Side-chain swaps in a minibinder against a phage head completion-stabilization protein

Target, the phage head completion-stabilization protein from Gammaproteobacteria: MEFIGNKSDVYASELPATDNFPALKISEFQSLFHFLSNETEAGILQQAKVSRIKVHRELVDAIAQYESLAALSKDKFGDEESGTTLYTQAVFALTASELIGIRLSSDATAEAAERQEALSSKKYHCEVQYRQAVDLLLHGQETYCFEVV

Starting minibinder, 89 residues: QSRHFRLADIIERLREAARRGEDSFEAFSFLLSLNNFLNRAELSLEHLEALRDELRALVAAPSRNPQYRRQRRRLLRKAERQIRRKRRQ

Backbone model:
């Protein structure tokens, strides 16, 4: 079975790079959150812009200590690329969570209870991914506690 | 918020990831945390060899995620270096 689906409507939009953070491609959101395939390019882009602002606010003090996200990444994770992966996940997981939230609000009277529960579970999962990604960027390895015993 | 993993849980998580070919964000973030654990923990030779064996299986498993593939290889090399150091003691 081929795992590459959802290619028929690959969106070309991007959020441009800022001084400290890389550009974000909407095509990558589609790949990461393909269960939201009914969302429009404009809808995803607008929500990603809002979510990006929140993530930047959360990271502003941490990133200020470094010349770049790559430098933060090297310090916290030992490579220059993991920070970008985490940042991308943080913005897009929050975007997915907020898009689900809008759908839940819009559909409250029209949908079966089972569909509402499934959406709420997916929203929670997206919120967990967002929080994990931000926490790793802020604090390094504190998301998981490992013990020898 | 924090999830606690004993060494046996770490090994089982790596074994299951290798079996399933998992390359999710959660798999990636787990490996980032494991890398720093290996930096700070004093593991026995027996524990390092068990981890090394599971990391070998993980590296052999397919993945379309180049960042995850790179992190798997990095961890395996780190475990192998620690084993060599322990054997010299």
């Amino acid at each position: 079975m081929e795992f590459i689906g959802n290619k028929s409507d690959v969106y070309a939009s991007e959020l441009p790079a800022t001084d400290n953070f890389p550009a974000l491609k909407i095509s990558e959101f589609q790949s990461l959150f393909h269960f939201l395939s009914n969302e429009t390019e404009a809808g995803i882009l607008q929500q990603a812009k809002v979510s990006r602002i929140k993530v930047h606010r959360e990271l502003v003090d941490a990133i200020a200590q470094y010349e770049s996200l790559a430098a933060l990444s090297k310090d916290k994770f030992g490579d220059e690329e993991s920070g970008t992966t985490l940042y991308t996940q943080a913005v897009f997981a929050l975007t997915a969570s907020e898009l689900i939230g809008i759908r839940l609000s819009s559909d409250a009277t029209a949908e079966a209870a089972e569909r509402q529960e499934a959406l709420s579970s997916k929203k929670y999962h997206c919120e967990v991914q967002y929080r994990q990604a931000v926490d790793l960027l802020l604090h390094g390895q504190e998301t998981y506690c490992f013990e020898v015993v | 918020q924090s999830r606690h993993f004993r060494l046996a849980d770490i090994i089982e998580r790596l074994r299951e990831a290798a079996r399933r070919g998992e390359d999710s964000f959660e798999a990636f973030s787990f490996l980032l945390s494991l890398n720093n654990f290996l930096n700070r923990a004093e593991l026995s030779l027996e524990h390092l060899e068990a981890l090394r064996d599971e990391l070998r299986a993980l590296v052999a498993a397919p993945s379309r995620n180049p960042q995850y593939r790179r992190q798997r290889r990095r961890l395996l090399r780190k475990a192998e270096r620690q084993i060599r150091r322990k054997r010299r003691q």

The site had two parts. Along the target's C-terminal segment, Y144 to V149, the binder's short strand paired with the backbone of C145 and E147, while binder F5, I10, F30, S33, L34 and F37 gathered around target F146. On the target's helical surface, binder F25, F28 and L32, all in helix 2, covered a patch that included F77, T85, L86 and A133, and binder helix 4 reached the acidic target residues D79 and E81.

All structures and binding effects here were computed, not measured, and may be mistaken. Each mutant was made from the running best, initially the starting design, and compared with it. Swaps always refer to binder residues.

1. E26→D/L32→F greatly reduced predicted binding. In helix 2, E26 had hydrogen-bonded to target H125 and Q129, and L32 had rested against target F77, S82 and L86. The mutant could not be placed reliably on the target. The shorter aspartate may have fallen short of its partners, or the phenyl ring may have crowded the leucine's site.

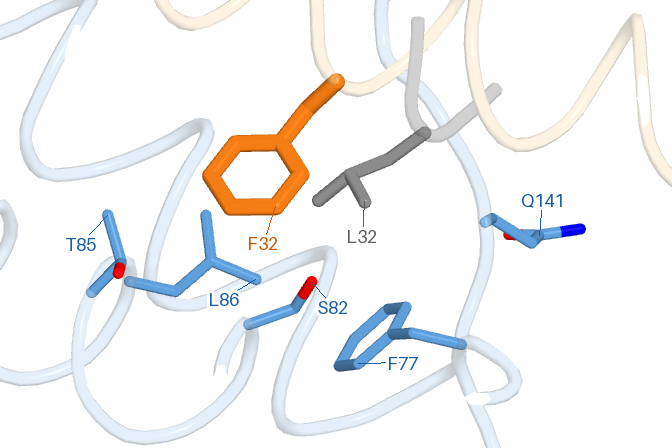
L32→F beside target F77, S82 and L86, with the old side chain in gray, the new one in orange and target residues in blue. In every panel, a dashed line is a polar contact in that particular model; only those that persist from model to model count as bonds in the text.

2. F25→Q/S29→M gave a large predicted loss, with no dependable model of the complex. F25 had sat among target L86, Q89, Q129 and A133, whereas S29, a turn along helix 2, had only grazed target Q132, L136 and Y144. Trading the ring for an amide plausibly removed a hydrophobic anchor, although methionine's length could also have interfered.

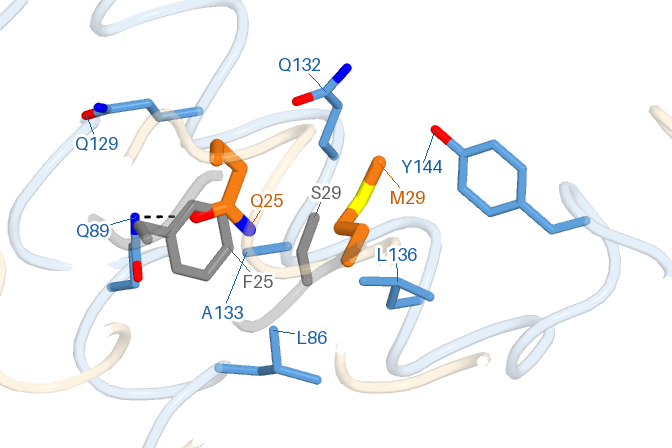
F25→Q/S29→M with target L86, Q89, Q129, A133, L136 and Y144.

3. L7→F/N39→D improved predicted binding. At the start of helix 1, F7 kept the backbone hydrogen bond to target E147 but lacked the leucine's contact with target V148. Position 39, in helix 2, made no lasting target contact before or after. Binder R6 and F37 also lost contact with target V149 and E147, respectively, so the contacts did not explain the gain. This mutant became the running best.

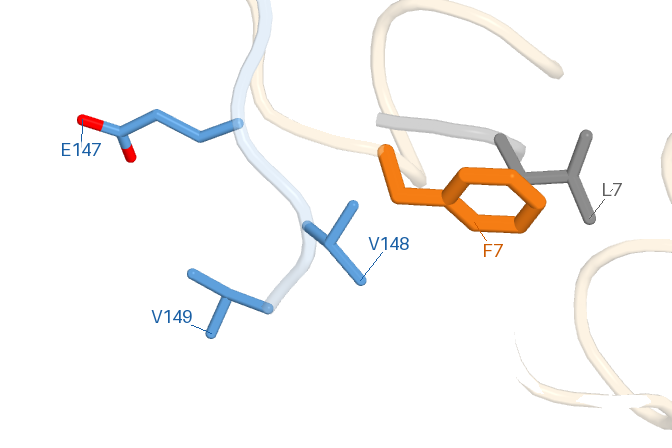
L7→F next to target E147, V148 and V149.

4. F25→S was predicted to diminish binding sharply, and no reliable bound structure emerged. A small, polar serine could hardly cover the surface that the ring had occupied on target L86, Q89, Q129 and A133. Because the swap was made alone, it supported the reading of F25 as an anchor on the target's helices.

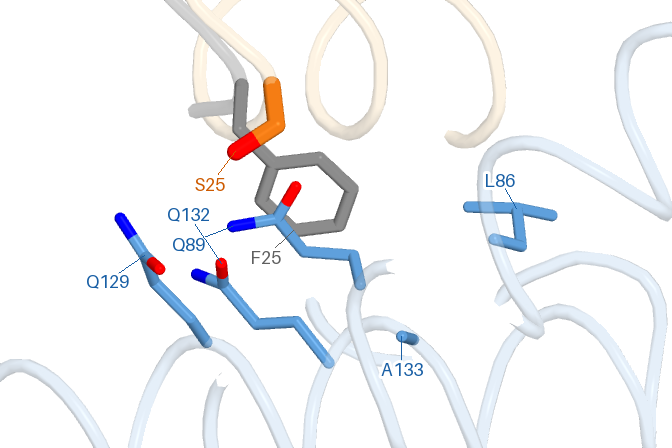
F25→S laid onto the earlier design's pose, with target L86, Q89, Q129 and A133.

5. With E26→S/N36→R, predicted binding was reduced. In helix 2, S26 lost the glutamate's hydrogen bonds to target H125 and Q129 and merely brushed Y144. R36 lay against target Q141, giving up the asparagine's bond to the G140 backbone. Binder R3 and H4 also lost contacts along the target's C-terminal segment. These losses may have outweighed a new bond from binder N35 to the target F77 backbone, but neither swap was isolated.

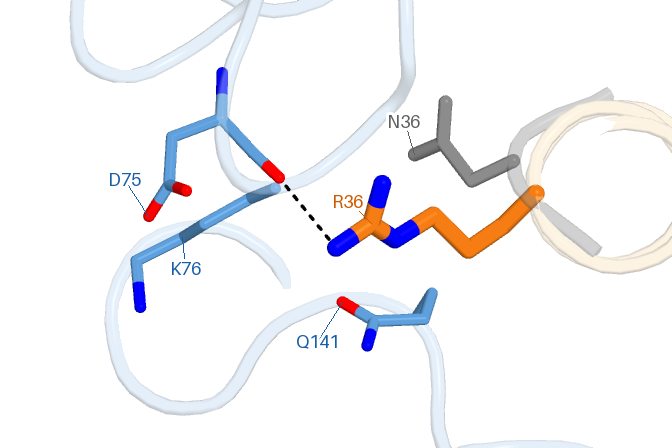
N36→R near target D75, K76 and Q141, with the old binder laid onto the new pose.

6. F7→E/F28→E/F37→Y produced a large predicted loss and left the binding mode unresolved. F7 had bonded through its backbone to target E147, F28 had covered target S82 and T85, and F37 had met target F146. Burying a carboxylate at position 28 would probably be costly, as might adding a hydroxyl beside F146, but the effects could not be separated.

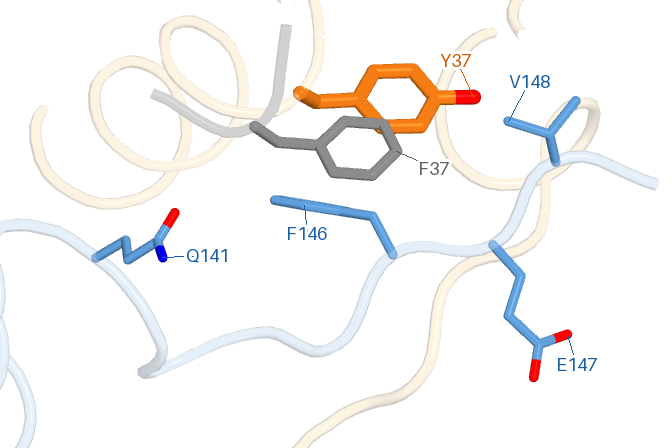
F37→Y superposed on the earlier design's pose, with target F146, E147 and V148.

7. For F25→Y/H47→Y/Q71→N, predicted binding was greatly reduced, and no trustworthy complex was obtained. H47, in helix 3, had scarcely reached target V148 and V149, while Q71, in helix 4, had hydrogen-bonded to target D79 and the F77 backbone. Asparagine may have been too short for those bonds, or the hydroxyl of Y25 may have fitted poorly near target L86 and A133.

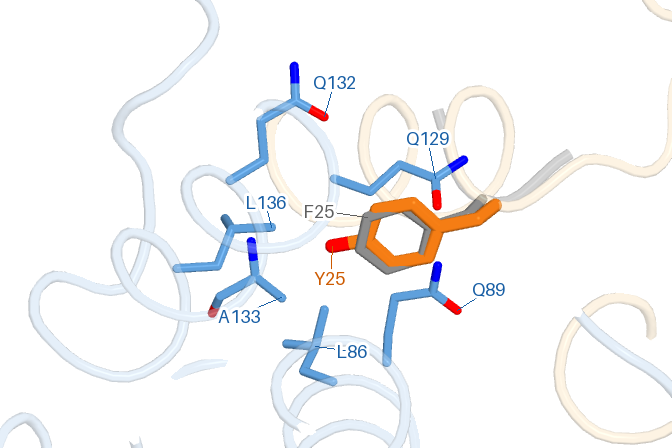
F25→Y among target L86, Q89, Q129, A133 and L136.

8. Q67→L caused a large predicted loss. This helix 4 glutamine had hydrogen-bonded to target T85, whereas leucine simply leaned on the target's L32, T85 and T88. Binder E26 and N36 lost their bonds to target Q129 and G140, and binder F28 left target S82. Nonpolar contact here seemed a poor substitute for a polar side chain that helped position the binder.

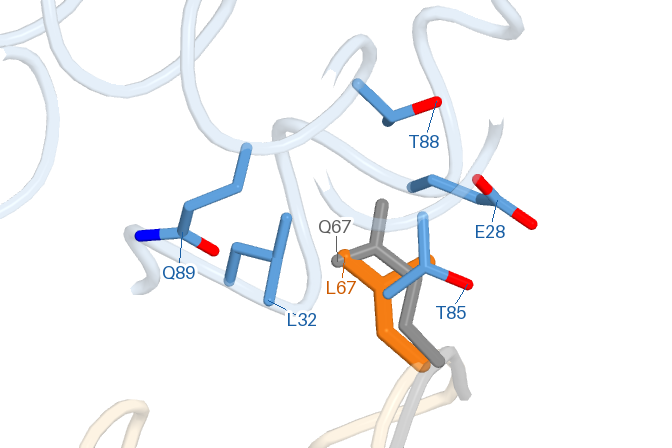
Q67→L with target L32, T85 and T88, the old binder laid onto the new pose.

9. F5→I/S29→F/S33→D was predicted to diminish binding severely. F5, in the strand, and S33, in helix 2, had both contacted target Y144 and F146, and S29 had lightly touched Y144. The swaps removed one ring, introduced another and added a charge, all around the same target residues. Without a credible bound model, the cause remained open.

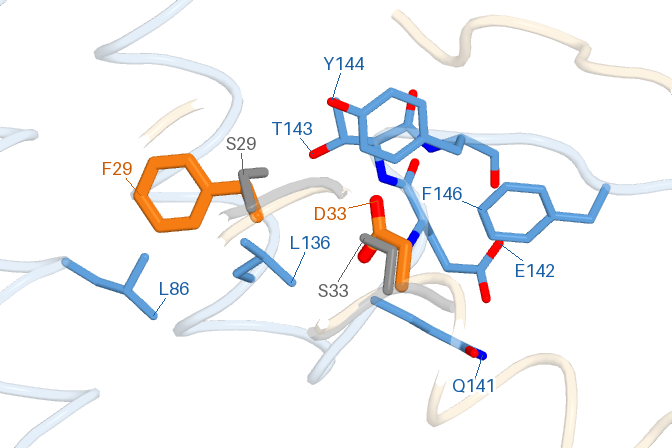
S33→D and S29→F laid onto the earlier design's pose, with target L136, T143, Y144 and F146.

10. L34→P/Q71→L strongly reduced predicted binding, leaving the binder's placement uncertain. L34 had lain against target F146, and proline, which lacks a backbone NH, probably disturbed helix 2. Leucine at position 71 could offer no side-chain hydrogen bonds to target D79 or the F77 backbone. Either change might have sufficed.

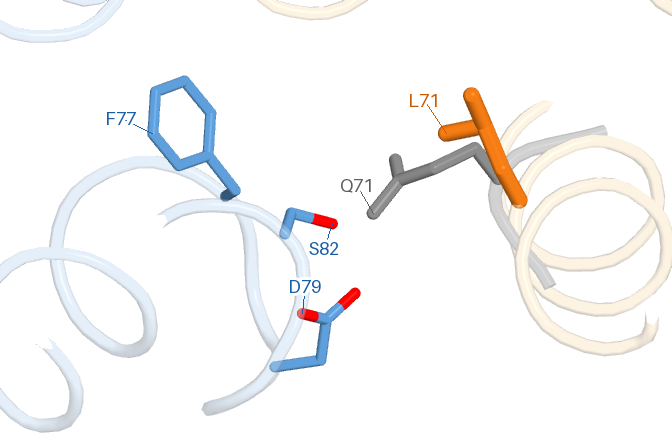
Q71→L superposed on the earlier design's pose, near target F77, D79 and S82.

11. F5→L/N36→R/Q71→E led to a large predicted loss, with no well-defined complex. The swaps took an aromatic partner from target Y144 and F146, replaced the asparagine bonded to target G140, and put a negative charge where glutamine had bonded to target D79. Poorer packing and charge repulsion were both plausible causes.

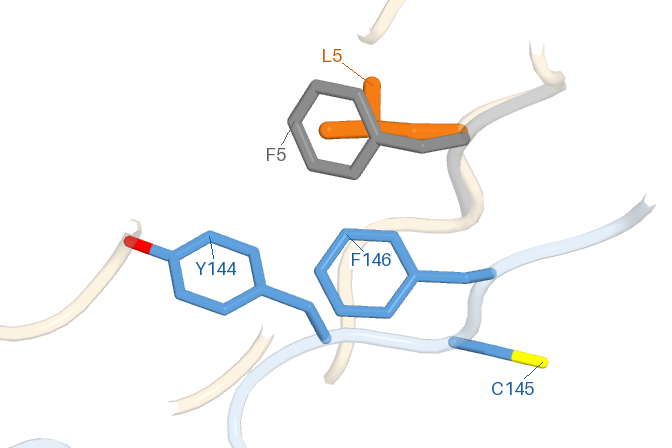
F5→L laid onto the earlier design's pose, with target Y144, C145 and F146.

12. N36→R/R74→N was predicted to boost binding. R36 exchanged the bond to target G140 for one to the D75 backbone and lay across target F77 and G78. In helix 4, N74 gave up the arginine's hold on target F77 and only skimmed E81. Binder S29 and N35 gained bonds to target Q141 and the F77 backbone, respectively, while binder E26 and Q71 lost theirs to target Q129 and D79. R36 may have taken over the loop that R74 vacated, though neither swap was tested alone. Both entered the running best.

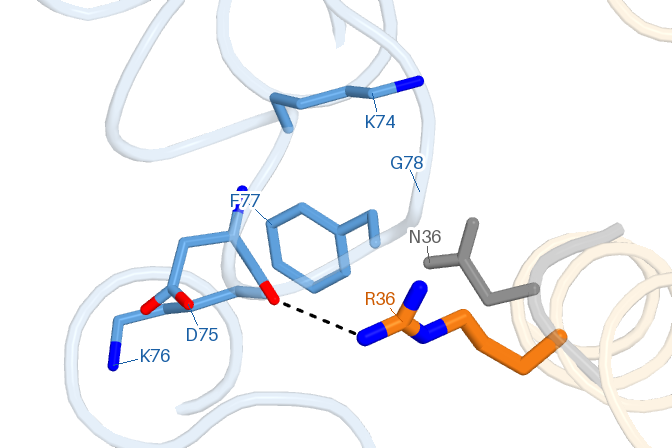
N36→R beside target D75, K76, F77 and G78, with the old binder laid onto the new pose.

13. S29→V gave a predicted gain. The serine had been hydrogen-bonding to target Q141, whereas valine settled against target L136 and T143. Binder Y68 also gained contact with the target's L32. A compact hydrophobic group apparently suited this spot better than a hydroxyl. The larger methionine and phenylalanine had appeared only alongside other swaps, so any size limit remained tentative. V29 was carried forward.

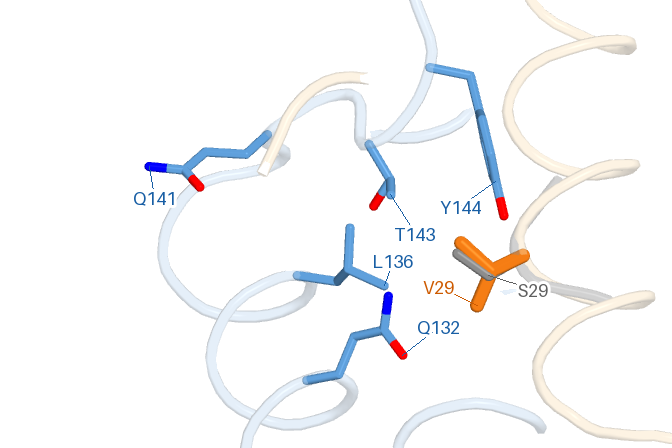
S29→V with target L136, Q141 and T143.

14. L32→Y/S33→D reduced predicted binding. Y32 still touched target F77, and D33 kept the serine's contacts while adding hydrogen bonds to the backbone of target T143 and Y144. However, binder N35 lost its bond to target F77, and binder R36 moved from target F77 and G78 toward G140 and E142. The bulky tyrosine may have unsettled the contacts around F77, although the aspartate could have contributed.

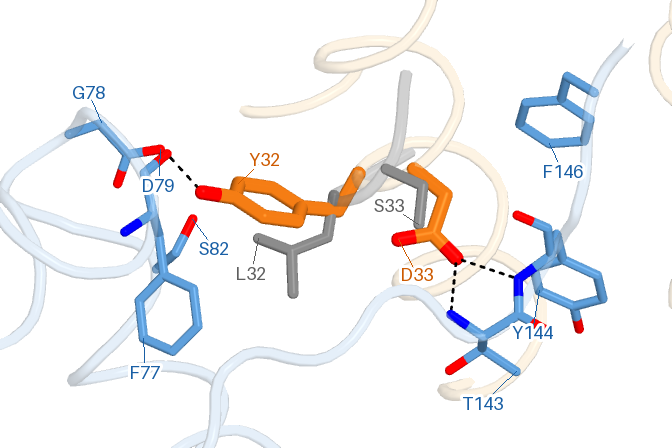
L32→Y/S33→D with target F77, G78, T143, Y144 and F146.

15. L32→Q resulted in a predicted loss. Glutamine stayed against target F77, but binder R36, R64 and Y68 lost contact with the target's G78, H34 and L32, respectively. An amide is probably a poorer neighbour for a phenyl ring than leucine is. Together with the aromatic swaps at this position, the result suggested a preference for a medium-sized aliphatic side chain.

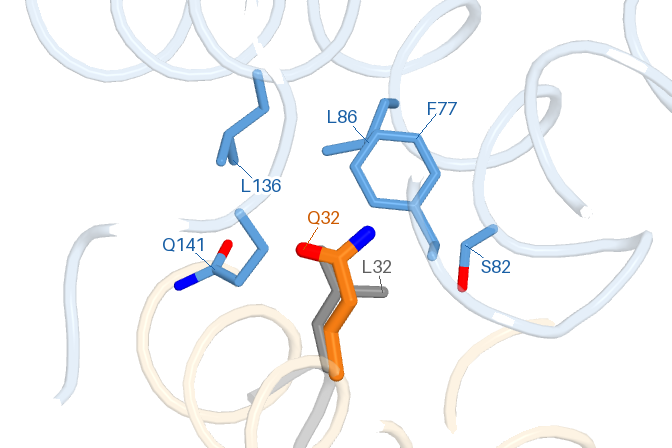
L32→Q near target F77, S82, L86 and L136.

16. With H4→R/S33→D/N74→R, predicted binding was improved. In the strand, R4 made only glancing contact with target C145, on which histidine had rested. D33 again bonded to the backbone of target T143 and Y144, presumably accepting hydrogen bonds from its NH groups. The restored R74 replaced a hydrogen bond to target E81 with salt bridges to D79 and E81 and a bond to S82. Binder R36 gained bonds to the backbone of target K76 and G140. Both D33 and R74 offered plausible explanations, and all three swaps joined the running best.

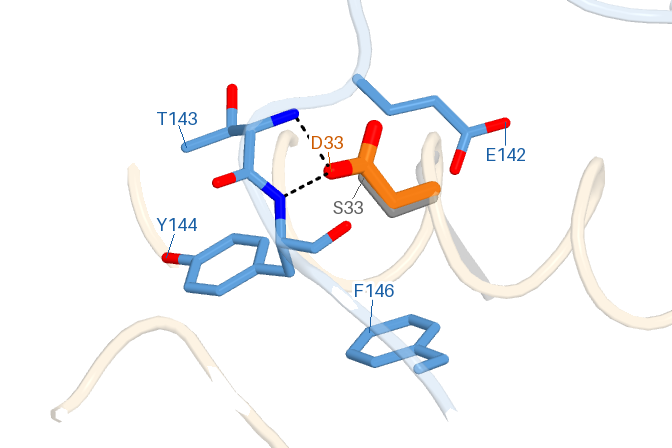
S33→D against target E142, T143, Y144 and F146.

17. R3→Q/F30→K was predicted to diminish binding greatly. R3, just before the strand, had bonded to the backbone of target T143 and C145, but Q3 hardly reached C145. In helix 2, K30 made no stable contact where phenylalanine had met target Y144 and F146. Binder D33 also lost its bond to target T143. Although binder E26 regained bonds to target H125 and Q129, the grip on the C-terminal segment appeared to loosen, perhaps because a charge had replaced part of the aromatic cluster.

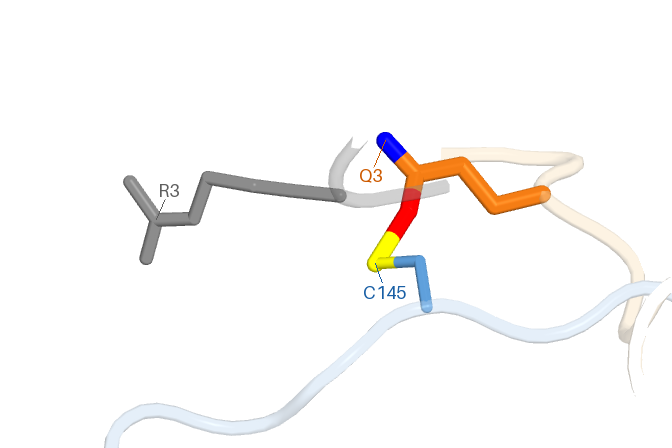
R3→Q beside target C145, with the old binder laid onto the new pose.

18. F30→L/Q67→M gave a predicted loss. L30 maintained contact with target Y144 and F146, though with a smaller surface than a ring. M67 touched target E28, T85 and T88 but made none of the glutamine's hydrogen bonds to them. New contacts, including a salt bridge from binder R4 to target E147, apparently did not compensate. The result echoed Q67→L, although a share for F30→L could not be excluded.

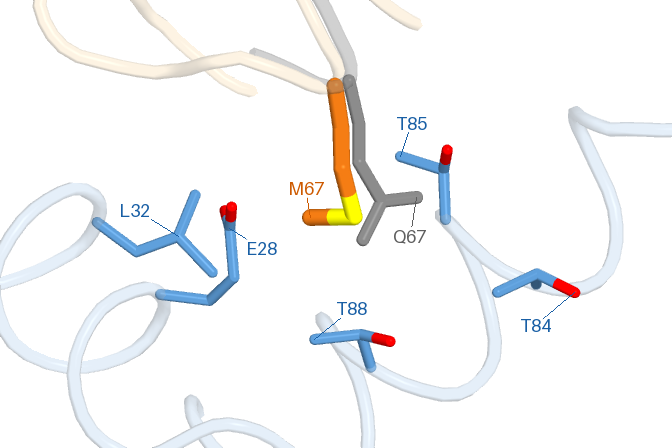
Q67→M with target E28, T85 and T88.

The best design overall was mutant 16, whose predicted binding was greatly improved over the start and whose interface was modelled with confidence. It carried H4→R/L7→F/S29→V/S33→D/N36→R/N39→D, with position 74 back at arginine.

Final sequence: QSRRFRFADIIERLREAARRGEDSFEAFVFLLDLNRFLDRAELSLEHLEALRDELRALVAAPSRNPQYRRQRRRLLRKAERQIRRKRRQ

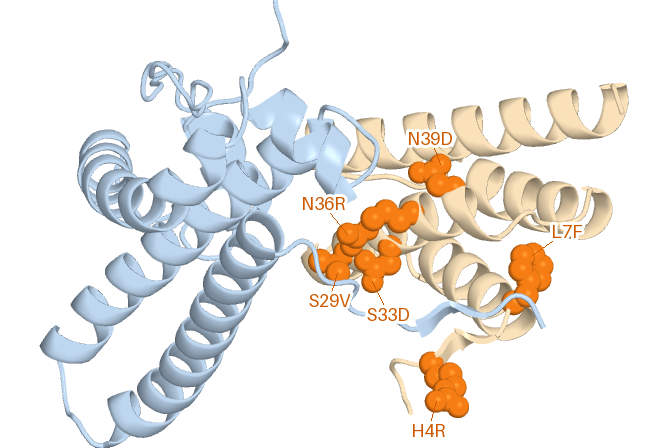
The whole final complex, with the target in pale blue, the binder in pale orange and side chains that differ from the start as orange spheres.

Along the target's C-terminal segment, the predictions favored backbone pairing with C145 and E147, backed by a hydrophobic cluster of binder F5, I10, F30, L34 and F37 around target F146, with F5 and F30 also meeting target Y144. Against the target's helices and adjoining loops, single swaps favored phenylalanine at binder position 25, a compact hydrophobic residue at 29, leucine at 32 and a hydrogen-bonding glutamine at 67.

Support for the other polar positions came only from combined swaps. The favored design used binder D33 to bond to the backbone of target T143 and Y144, R36 to reach the backbone of target K76 and G140, and R74 to pair with target D79 and E81. Both D33 and R36 also occurred in mutants with predicted losses, so neither guaranteed a gain.

The predictions most clearly disfavored a small polar residue at binder position 25, a polar one at 32 and a nonpolar one at 67. Less directly, they argued against charges at 28 or 30, aromatic rings at 32, loss of the ring at 5, proline within helix 2 and replacement of Q71.